# Reading a minibinder interface on a Streptomyces LexA family protein

A tyrosine projects from a helix of our target, a LexA family protein from Streptomyces. Beside it lies a histidine, and around the pair are serines, a cysteine and charged side chains of both signs.

Target sequence: MRQNSNKISTGVTANHRVEYLTSRQEEILRYIRLAITDQGDAPTVAEIAEQVGLRPSSVHYQLCELETKGAIVRAPGRARGIRLT

Starting minibinder, 93 residues: SEEDEEELDEFARRLARAMLKYLKKKGIKEPTFEELKKVFLKFSPKFAKKEKNPVVLEALGYLIKNFGPSTYEFLKFLLEEVEEEVKAEEKNQ

Structure prediction before any mutation:
Amino acid sequence: MRQNSNKISTGVTANHRVEYLTSRQEEILRYIRLAITDQGDAPTVAEIAEQVGLRPSSVHYQLCELETKGAIVRAPGRARGIRLT
Amino acid sequence: SEEDEEELDEFARRLARAMLKYLKKKGIKEPTFEELKKVFLKFSPKFAKKEKNPVVLEALGYLIKNFGPSTYEFLKFLLEEVEEEVKAEEKNQ
């Protein structure tokens, strides 16, 4: 049976905080999922920035929040280090 | 909202300019994790005191509480972007 809890539109696990993913965060997470599904690996920050029309620093910030909200994990120093939870 | 994202970006860039100026004064070109954390925590309270937008304050609080490799990367890229902006301003004088 496949668990879809990581696909809910909130960035917070249901049993901790009432916080929502912003529309921008949902867009980024959606792209990360698509890239992994279609290409077999996570997108780089540069690829995300181009896809969503943000500066790289803004993508880094959004990834920090997504990680804090439990939607992703990151391997530091790896260009394709984003993993879904 | 887009307005809150814009305000957060402007806040982050003002904070980064102060950090950049300090790092240059200290001769630190490529701050280590601990150096960048120290500088970030040095300036963050000063900027938080003046900020009234609760979305911006919440974002700052997350970065302070969760200062790790991802925050370090964010600040490194932000400082690089701000340094380029400052160089561009100097050339347009």
């Amino acid at each position: 049976m496949r668990q879809n809890s990581n696909k809910i539109s909130t960035g917070v696990t249901a049993n901790h905080r009432v916080e929502y993913l912003t529309s921008r965060q949902e867009e980024i997470l959606r792209y990360i999922r698509l890239a992994i599904t279609d290409q077999g690996d996570a997108p780089t920050v540069a690829e995300i920035a181009e896809q969503v029309g943000l500066r790289p620093s803004s993508v880094h910030y959004q990834l920090c929040e997504l990680e804090t909200k439990g939607a992703i994990v990151r391997a530091p120093g790896r260009a394709r280090g984003i993993r879904l939870t | 909202s887009e307005e809150d994202e814009e305000e957060l970006d402007e806040f982050a860039r003002r904070l980064a300019r102060a950090m950049l100026k300090y790092l240059k004064k200290k001769g630190i070109k490529e701050p280590t994790f601990e150096e960048l954390k120290k500088v970030f925590l040095k300036f963050s309270p000063k900027f938080a005191k003046k900020e009234k937008n609760p979305v911006v304050l919440e974002a700052l609080g997350y970065l302070i509480k969760n200062f790790g490799p991802s925050t370090y990367e964010f600040l490194k890229f932000l400082l690089e972007e701000v340094e380029e902006e400052v160089k561009a301003e100097e050339k347009n004088q």

All the structures and binding effects described here come from computational prediction, and none is a laboratory measurement. Each candidate carries substitutions in the binder and is compared with its parent, the best design so far.

## 1. Candidate N66S

Q: Asn66, on binder helix 3, grazes target Thr68. Does N66S cost us anything in binding?

A: Yes, predicted binding drops, and the parent stays. The candidate cannot be placed on the target with confidence, and so faint an original contact does not explain why.

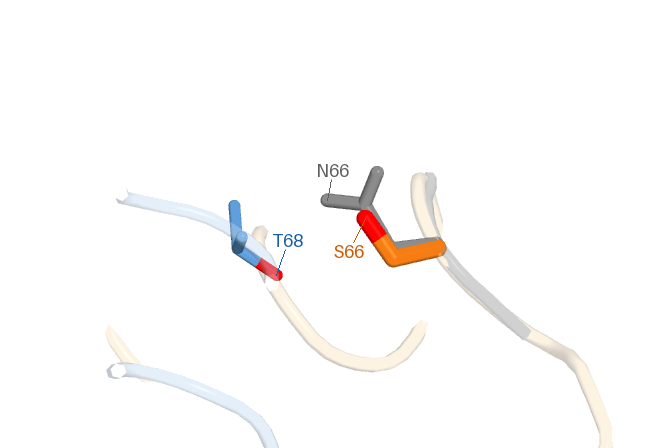
N66S laid onto the parent's pose near target Thr68, with the old side chain gray, the new one orange and target residues blue. Throughout, dashed lines are the polar contacts of just the one model drawn; the description keeps to bonds found in a majority of the models.

## 2. Candidate E73I/F77V

Q: On binder helix 4, Glu73 rests against target His60 and forms a salt bridge with Arg74, while Phe77 covers target Ser57 and His60. Quick sanity check on E73I/F77V: gain, loss, or wash?

A: A large predicted gain, making this the new parent. Ile73 keeps target His60 without the salt bridge, and Val77 meets target Pro56 as well as Ser57 and His60. Binder Arg13 settles against target Arg55, while binder Ser70 leaves target Cys64. Compact nonpolar side chains may fit better around the histidine, though neither substitution can be credited alone.

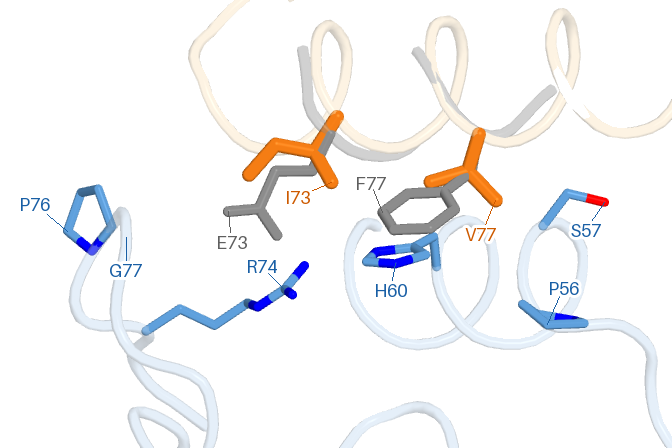
E73I/F77V with target Pro56, Ser57, His60 and Arg74.

## 3. Candidate S70P

Q: Ser70, early in binder helix 4, hydrogen-bonds to target Glu67. Is binding impaired by S70P?

A: Yes, severely in the prediction, so Ser70 stays. Proline only brushes target Cys64, Glu67 and Arg74. It has neither a hydroxyl nor a backbone NH to donate a hydrogen bond, which probably makes it a poor partner for the glutamate.

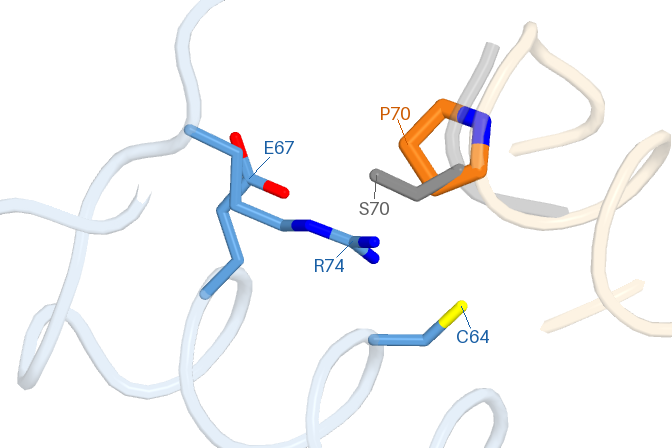
S70P with target Cys64, Glu67 and Arg74.

## 4. Candidate T71Y/E81H

Q: On binder helix 4, Thr71 lightly touches target Cys64, and Glu81 lies against target Ser57, hydrogen-bonding to its backbone and side chain. Does T71Y/E81H cost us any binding?

A: Yes, much of the predicted binding is lost, and neither substitution is kept. No reliable bound arrangement emerges. Histidine may fail to replace the carboxylate's hydrogen bonds, or tyrosine may be too bulky; this pairing cannot tell us which.

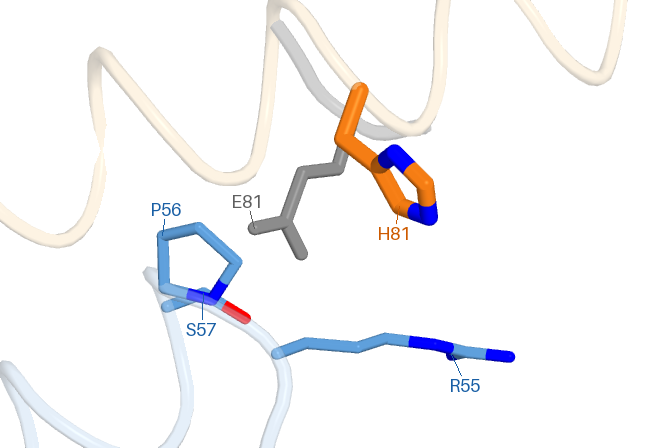
E81H laid onto the parent's pose beside target Arg55, Pro56 and Ser57.

## 5. Candidate F74A

Q: Phe74, on binder helix 4, nestles among target Ser57, His60 and Tyr61. Is F74A a gain, a loss, or a wash?

A: A large computed loss, and the parent stands. Alanine retains only target His60, the binder shifts, and its Ala59 comes away from target Tyr61. The phenyl ring likely fills a space between the target's aromatic side chains that a methyl group cannot span.

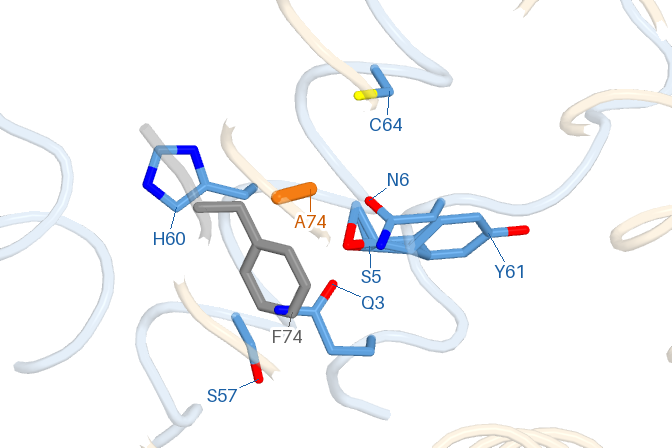
F74A with target residues including Ser57, His60, Tyr61 and Cys64.

## 6. Candidate T71M

Q: Back on binder helix 4, Thr71 only just reaches target Cys64. Is binding impaired by T71M?

A: No, it is predicted to be about the same, so the parent stays. Methionine touches the cysteine just as faintly, and binder Ala59 loses its packing against target Tyr61. The longer side chain apparently finds little extra surface to bury.

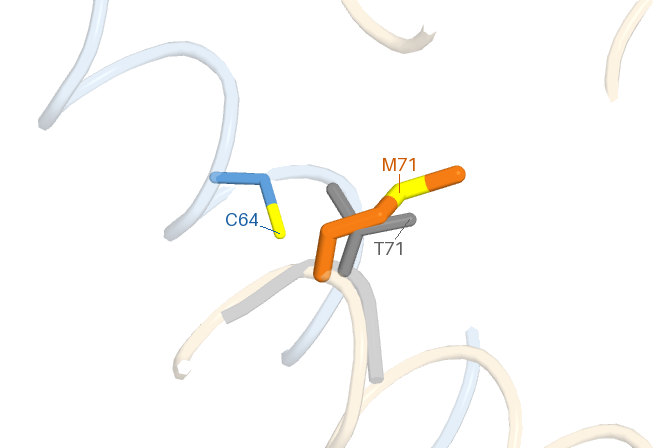
T71M beside target Cys64.

## 7. Candidate E58Y/S70N

Q: Glu58, on binder helix 3, has no consistent partner on the target, while Ser70 on helix 4 hydrogen-bonds to target Glu67. Does E58Y/S70N cost us anything?

A: Yes, modelled binding weakens, and the pair is dropped. Tyr58 skims target Glu65, Asn70 keeps the hydrogen bond and leans on target Arg74, and binder Tyr62 picks up target Cys64. These added contacts do not explain the decline, and either substitution could be responsible.

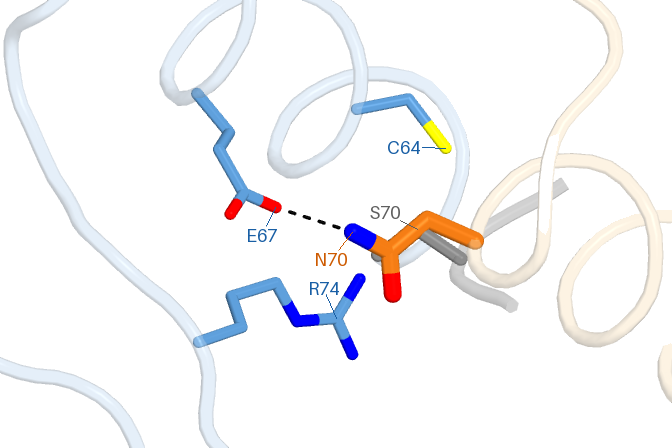
S70N with target Cys64, Glu67 and Arg74.

## 8. Candidate A12Q

Q: Ala12, on binder helix 1, makes no lasting contact with the target. Quick check on A12Q: gain, loss, or wash?

A: A predicted gain, and Gln12 joins the parent. Glutamine reaches far enough to graze target Tyr61. It may help cover the edge of that ring, although such a light touch is an incomplete explanation.

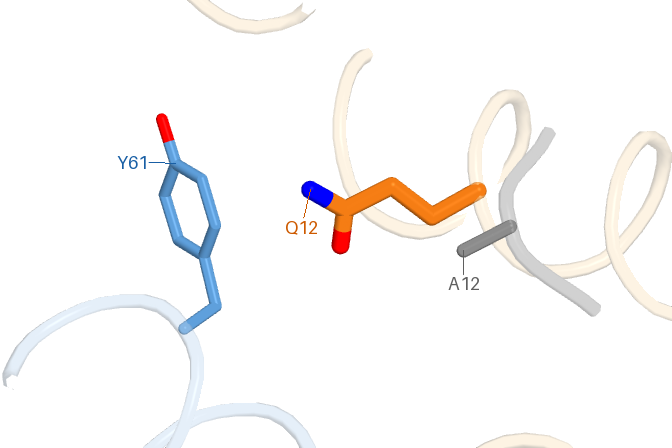
A12Q beside target Tyr61.

## 9. Candidate I73Y

Q: Ile73, on binder helix 4, sits against target His60. Is binding impaired by I73Y?

A: Yes, impaired according to the prediction, so isoleucine remains. Tyrosine lies against target Gly77 instead of His60. The long aromatic side chain seems to trade a snug fit on the histidine for a less useful contact.

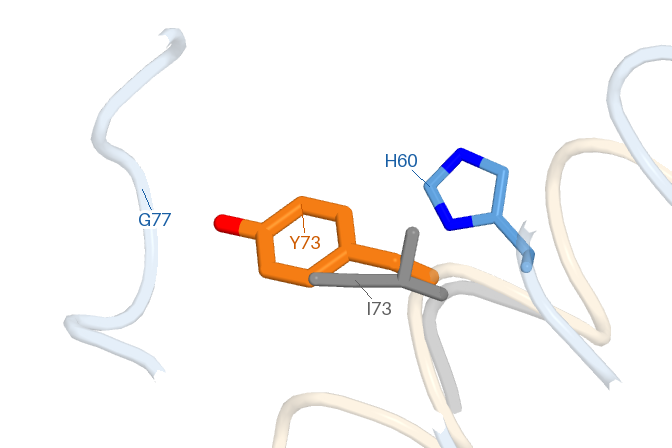
I73Y with target His60 and Gly77.

## 10. Candidate D9S

Q: Asp9, on binder helix 1, forms a salt bridge with target Arg55. Does D9S cost us any binding?

A: No cost; predicted binding holds, and the parent keeps Asp9. Serine gives up the bridge and only brushes target Ser58. This ion pair may be worth little, as often happens when water can satisfy both charges nearly as well.

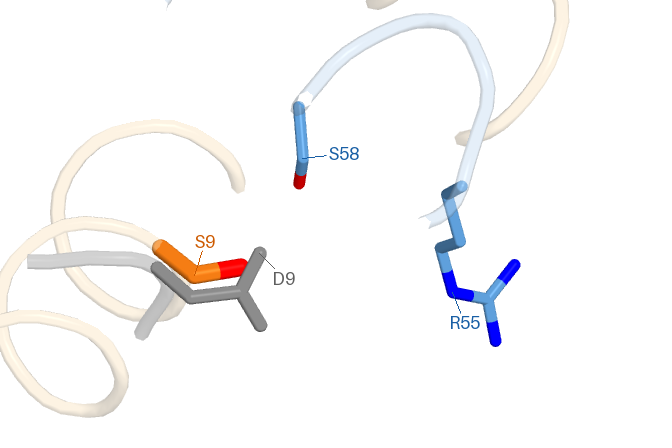
D9S with target Arg55 and Ser58.

## 11. Candidate E81D

Q: Glu81, on binder helix 4, lies along target Arg55 and Ser57 and hydrogen-bonds to the serine's backbone and side chain. What about E81D: gain, loss, or wash?

A: A large predicted loss, so Glu81 stays. Aspartate still bonds to the serine's side chain but loses the backbone bond and the packing, and binder Pro69 parts from target Pro76. Because the charge is unchanged, the likely issue is reach: aspartate is a methylene shorter.

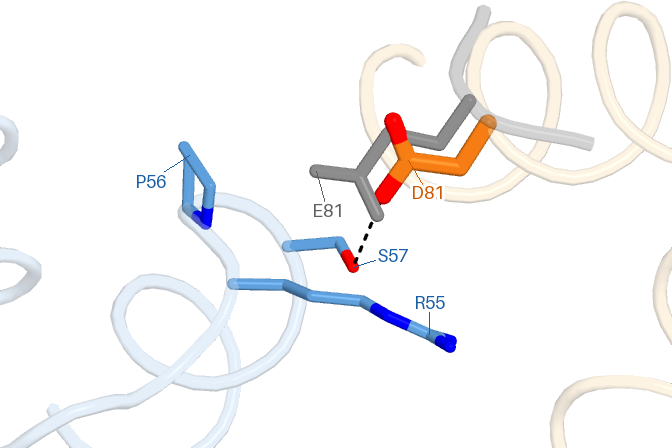
E81D with target Arg55, Pro56 and Ser57.

## 12. Candidate Y62R

Q: Tyr62, on binder helix 3, rests on target Thr68 and hydrogen-bonds to target Glu19. Is binding impaired by Y62R?

A: Not at all; predicted binding is enhanced, and this becomes the parent. Arg62 exchanges those contacts for a salt bridge with target Glu65, while binder Ala59 loosens from target Tyr61. A long, positive side chain appears to suit this acidic spot on the target helix.

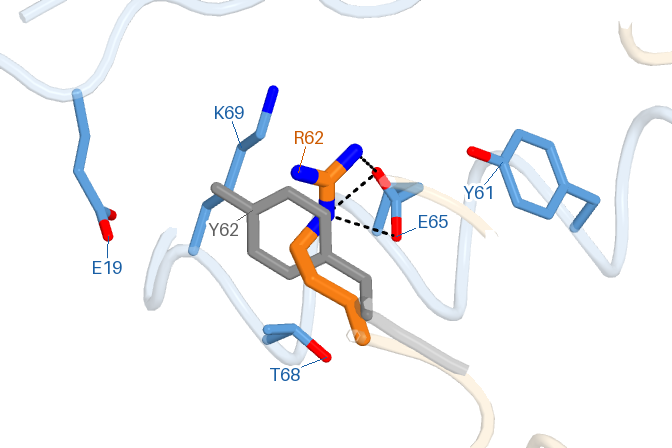
Y62R with target Glu19, Tyr61, Glu65 and Thr68.

## 13. Candidate L63P/F74V

Q: Leu63, on binder helix 3, presses against target Tyr61, and Phe74 on helix 4 spans target Ser57, His60 and Tyr61. Does L63P/F74V cost us anything?

A: Yes, computed binding falls sharply, and the parent stands. Pro63 has no stable target contact, and Val74 keeps target His60 and Tyr61 but misses Ser57. Binder Pro69 leaves target Pro76, and binder Ser70 swaps its bond to target Glu67 for contact with Cys64. Proline may distort helix 3 while valine leaves a gap, but this candidate alone cannot divide the blame.

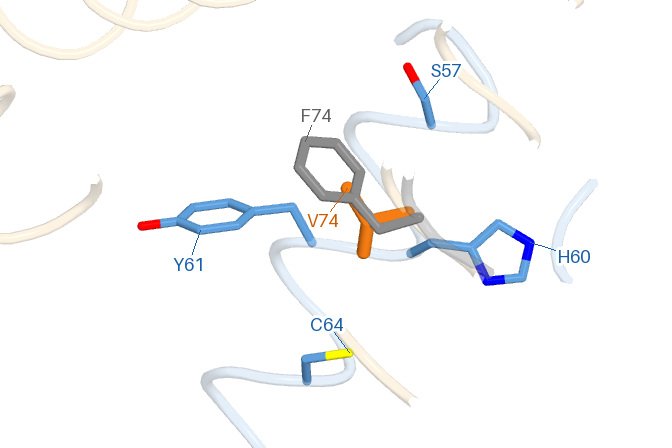
F74V, with the parent laid onto the new pose, beside target Ser57, His60, Tyr61 and Cys64.

## 14. Candidate N66Y

Q: Asn66, on binder helix 3, still makes only glancing contact with target Thr68. Quick sanity check on N66Y: gain, loss, or wash?

A: A wash in the prediction, so Asn66 stays. Tyrosine does settle against the threonine, which suggests that covering more of this edge of the site brings little net benefit.

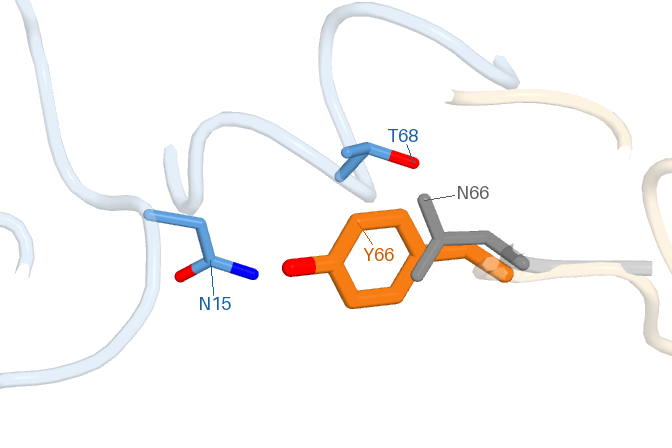
N66Y with target Asn15 and Thr68.

## 15. Candidate A59L

Q: Ala59, on binder helix 3, now only skims target Tyr61. Is binding impaired by A59L?

A: No, it is expected to be preserved, and the parent is unchanged. Leucine makes marginal contact with target Tyr61 and Glu65. There seems to be room for the larger side chain, but no pocket for it to fill.

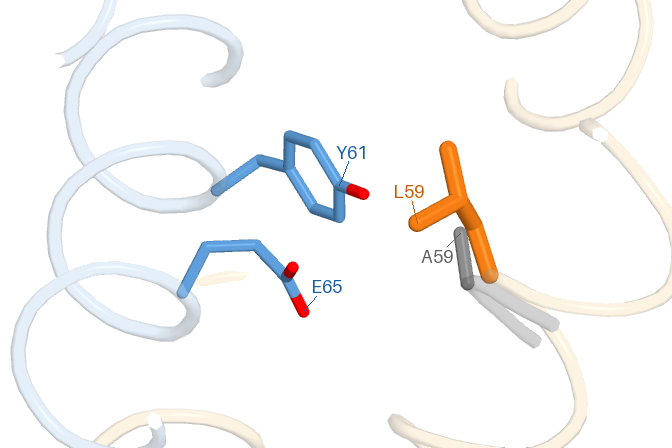
A59L with target Tyr61 and Glu65.

## 16. Candidate F74V

Q: Phe74, on binder helix 4, contacts target Ser57, His60 and Tyr61. Does F74V on its own cost us any binding?

A: Yes, predicted binding weakens, so Phe74 stays. Valine again holds target His60 and Tyr61 without Ser57. Binder Pro69 loses target Pro76, and binder Ser70 gains target Cys64. Like alanine, valine is probably too small for this space. The loss is milder than with L63P/F74V on the same parent, implying that the proline does harm of its own.

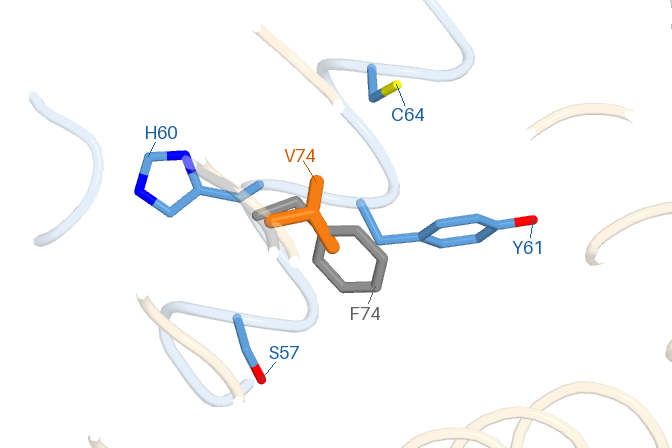
F74V with target Ser57, His60, Tyr61 and Cys64.

## The resulting design

The best design overall is candidate 12, which carries A12Q/Y62R/E73I/F77V relative to the start. It is predicted to bind far better than the starting design, and its interface is modelled with confidence.

Final sequence: SEEDEEELDEFQRRLARAMLKYLKKKGIKEPTFEELKKVFLKFSPKFAKKEKNPVVLEALGRLIKNFGPSTYIFLKVLLEEVEEEVKAEEKNQ

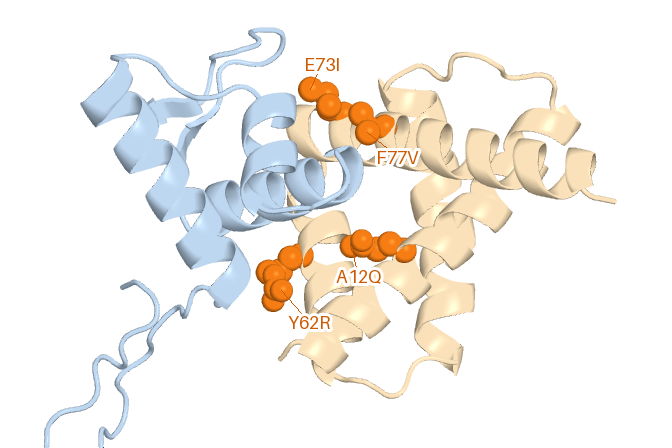
The whole final complex, with the target pale blue, the binder pale orange and side chains that differ from the start as orange spheres.

## What this target wants from a binder

The predictions favor an interface carried by binder helix 4. Position 74 does best with a large aromatic ring among target Ser57, His60 and Tyr61. Position 81 calls for glutamate, long enough to reach the backbone of target Ser57. Compact nonpolar Ile73 and Val77 are favored as a pair around target His60, and Ser70 supplies a small hydrogen-bond donor for target Glu67.

On the supporting helices, the predictions favor arginine at 62, facing target Glu65, and glutamine at 12, near target Tyr61. Binder Leu8 and Leu63 also lie against that tyrosine. In the final model, binder Glu5 pairs with target Arg24 and binder Leu78 meets target Ser57, though no candidate tests either.

The predictions argue against shrinking binder residues 74 or 81, placing proline at 63 or 70, or using tyrosine at 73 or serine at 66. Leucine at 59, tyrosine at 66, methionine at 71 and serine at 9 are each tolerated, but bring no predicted gain.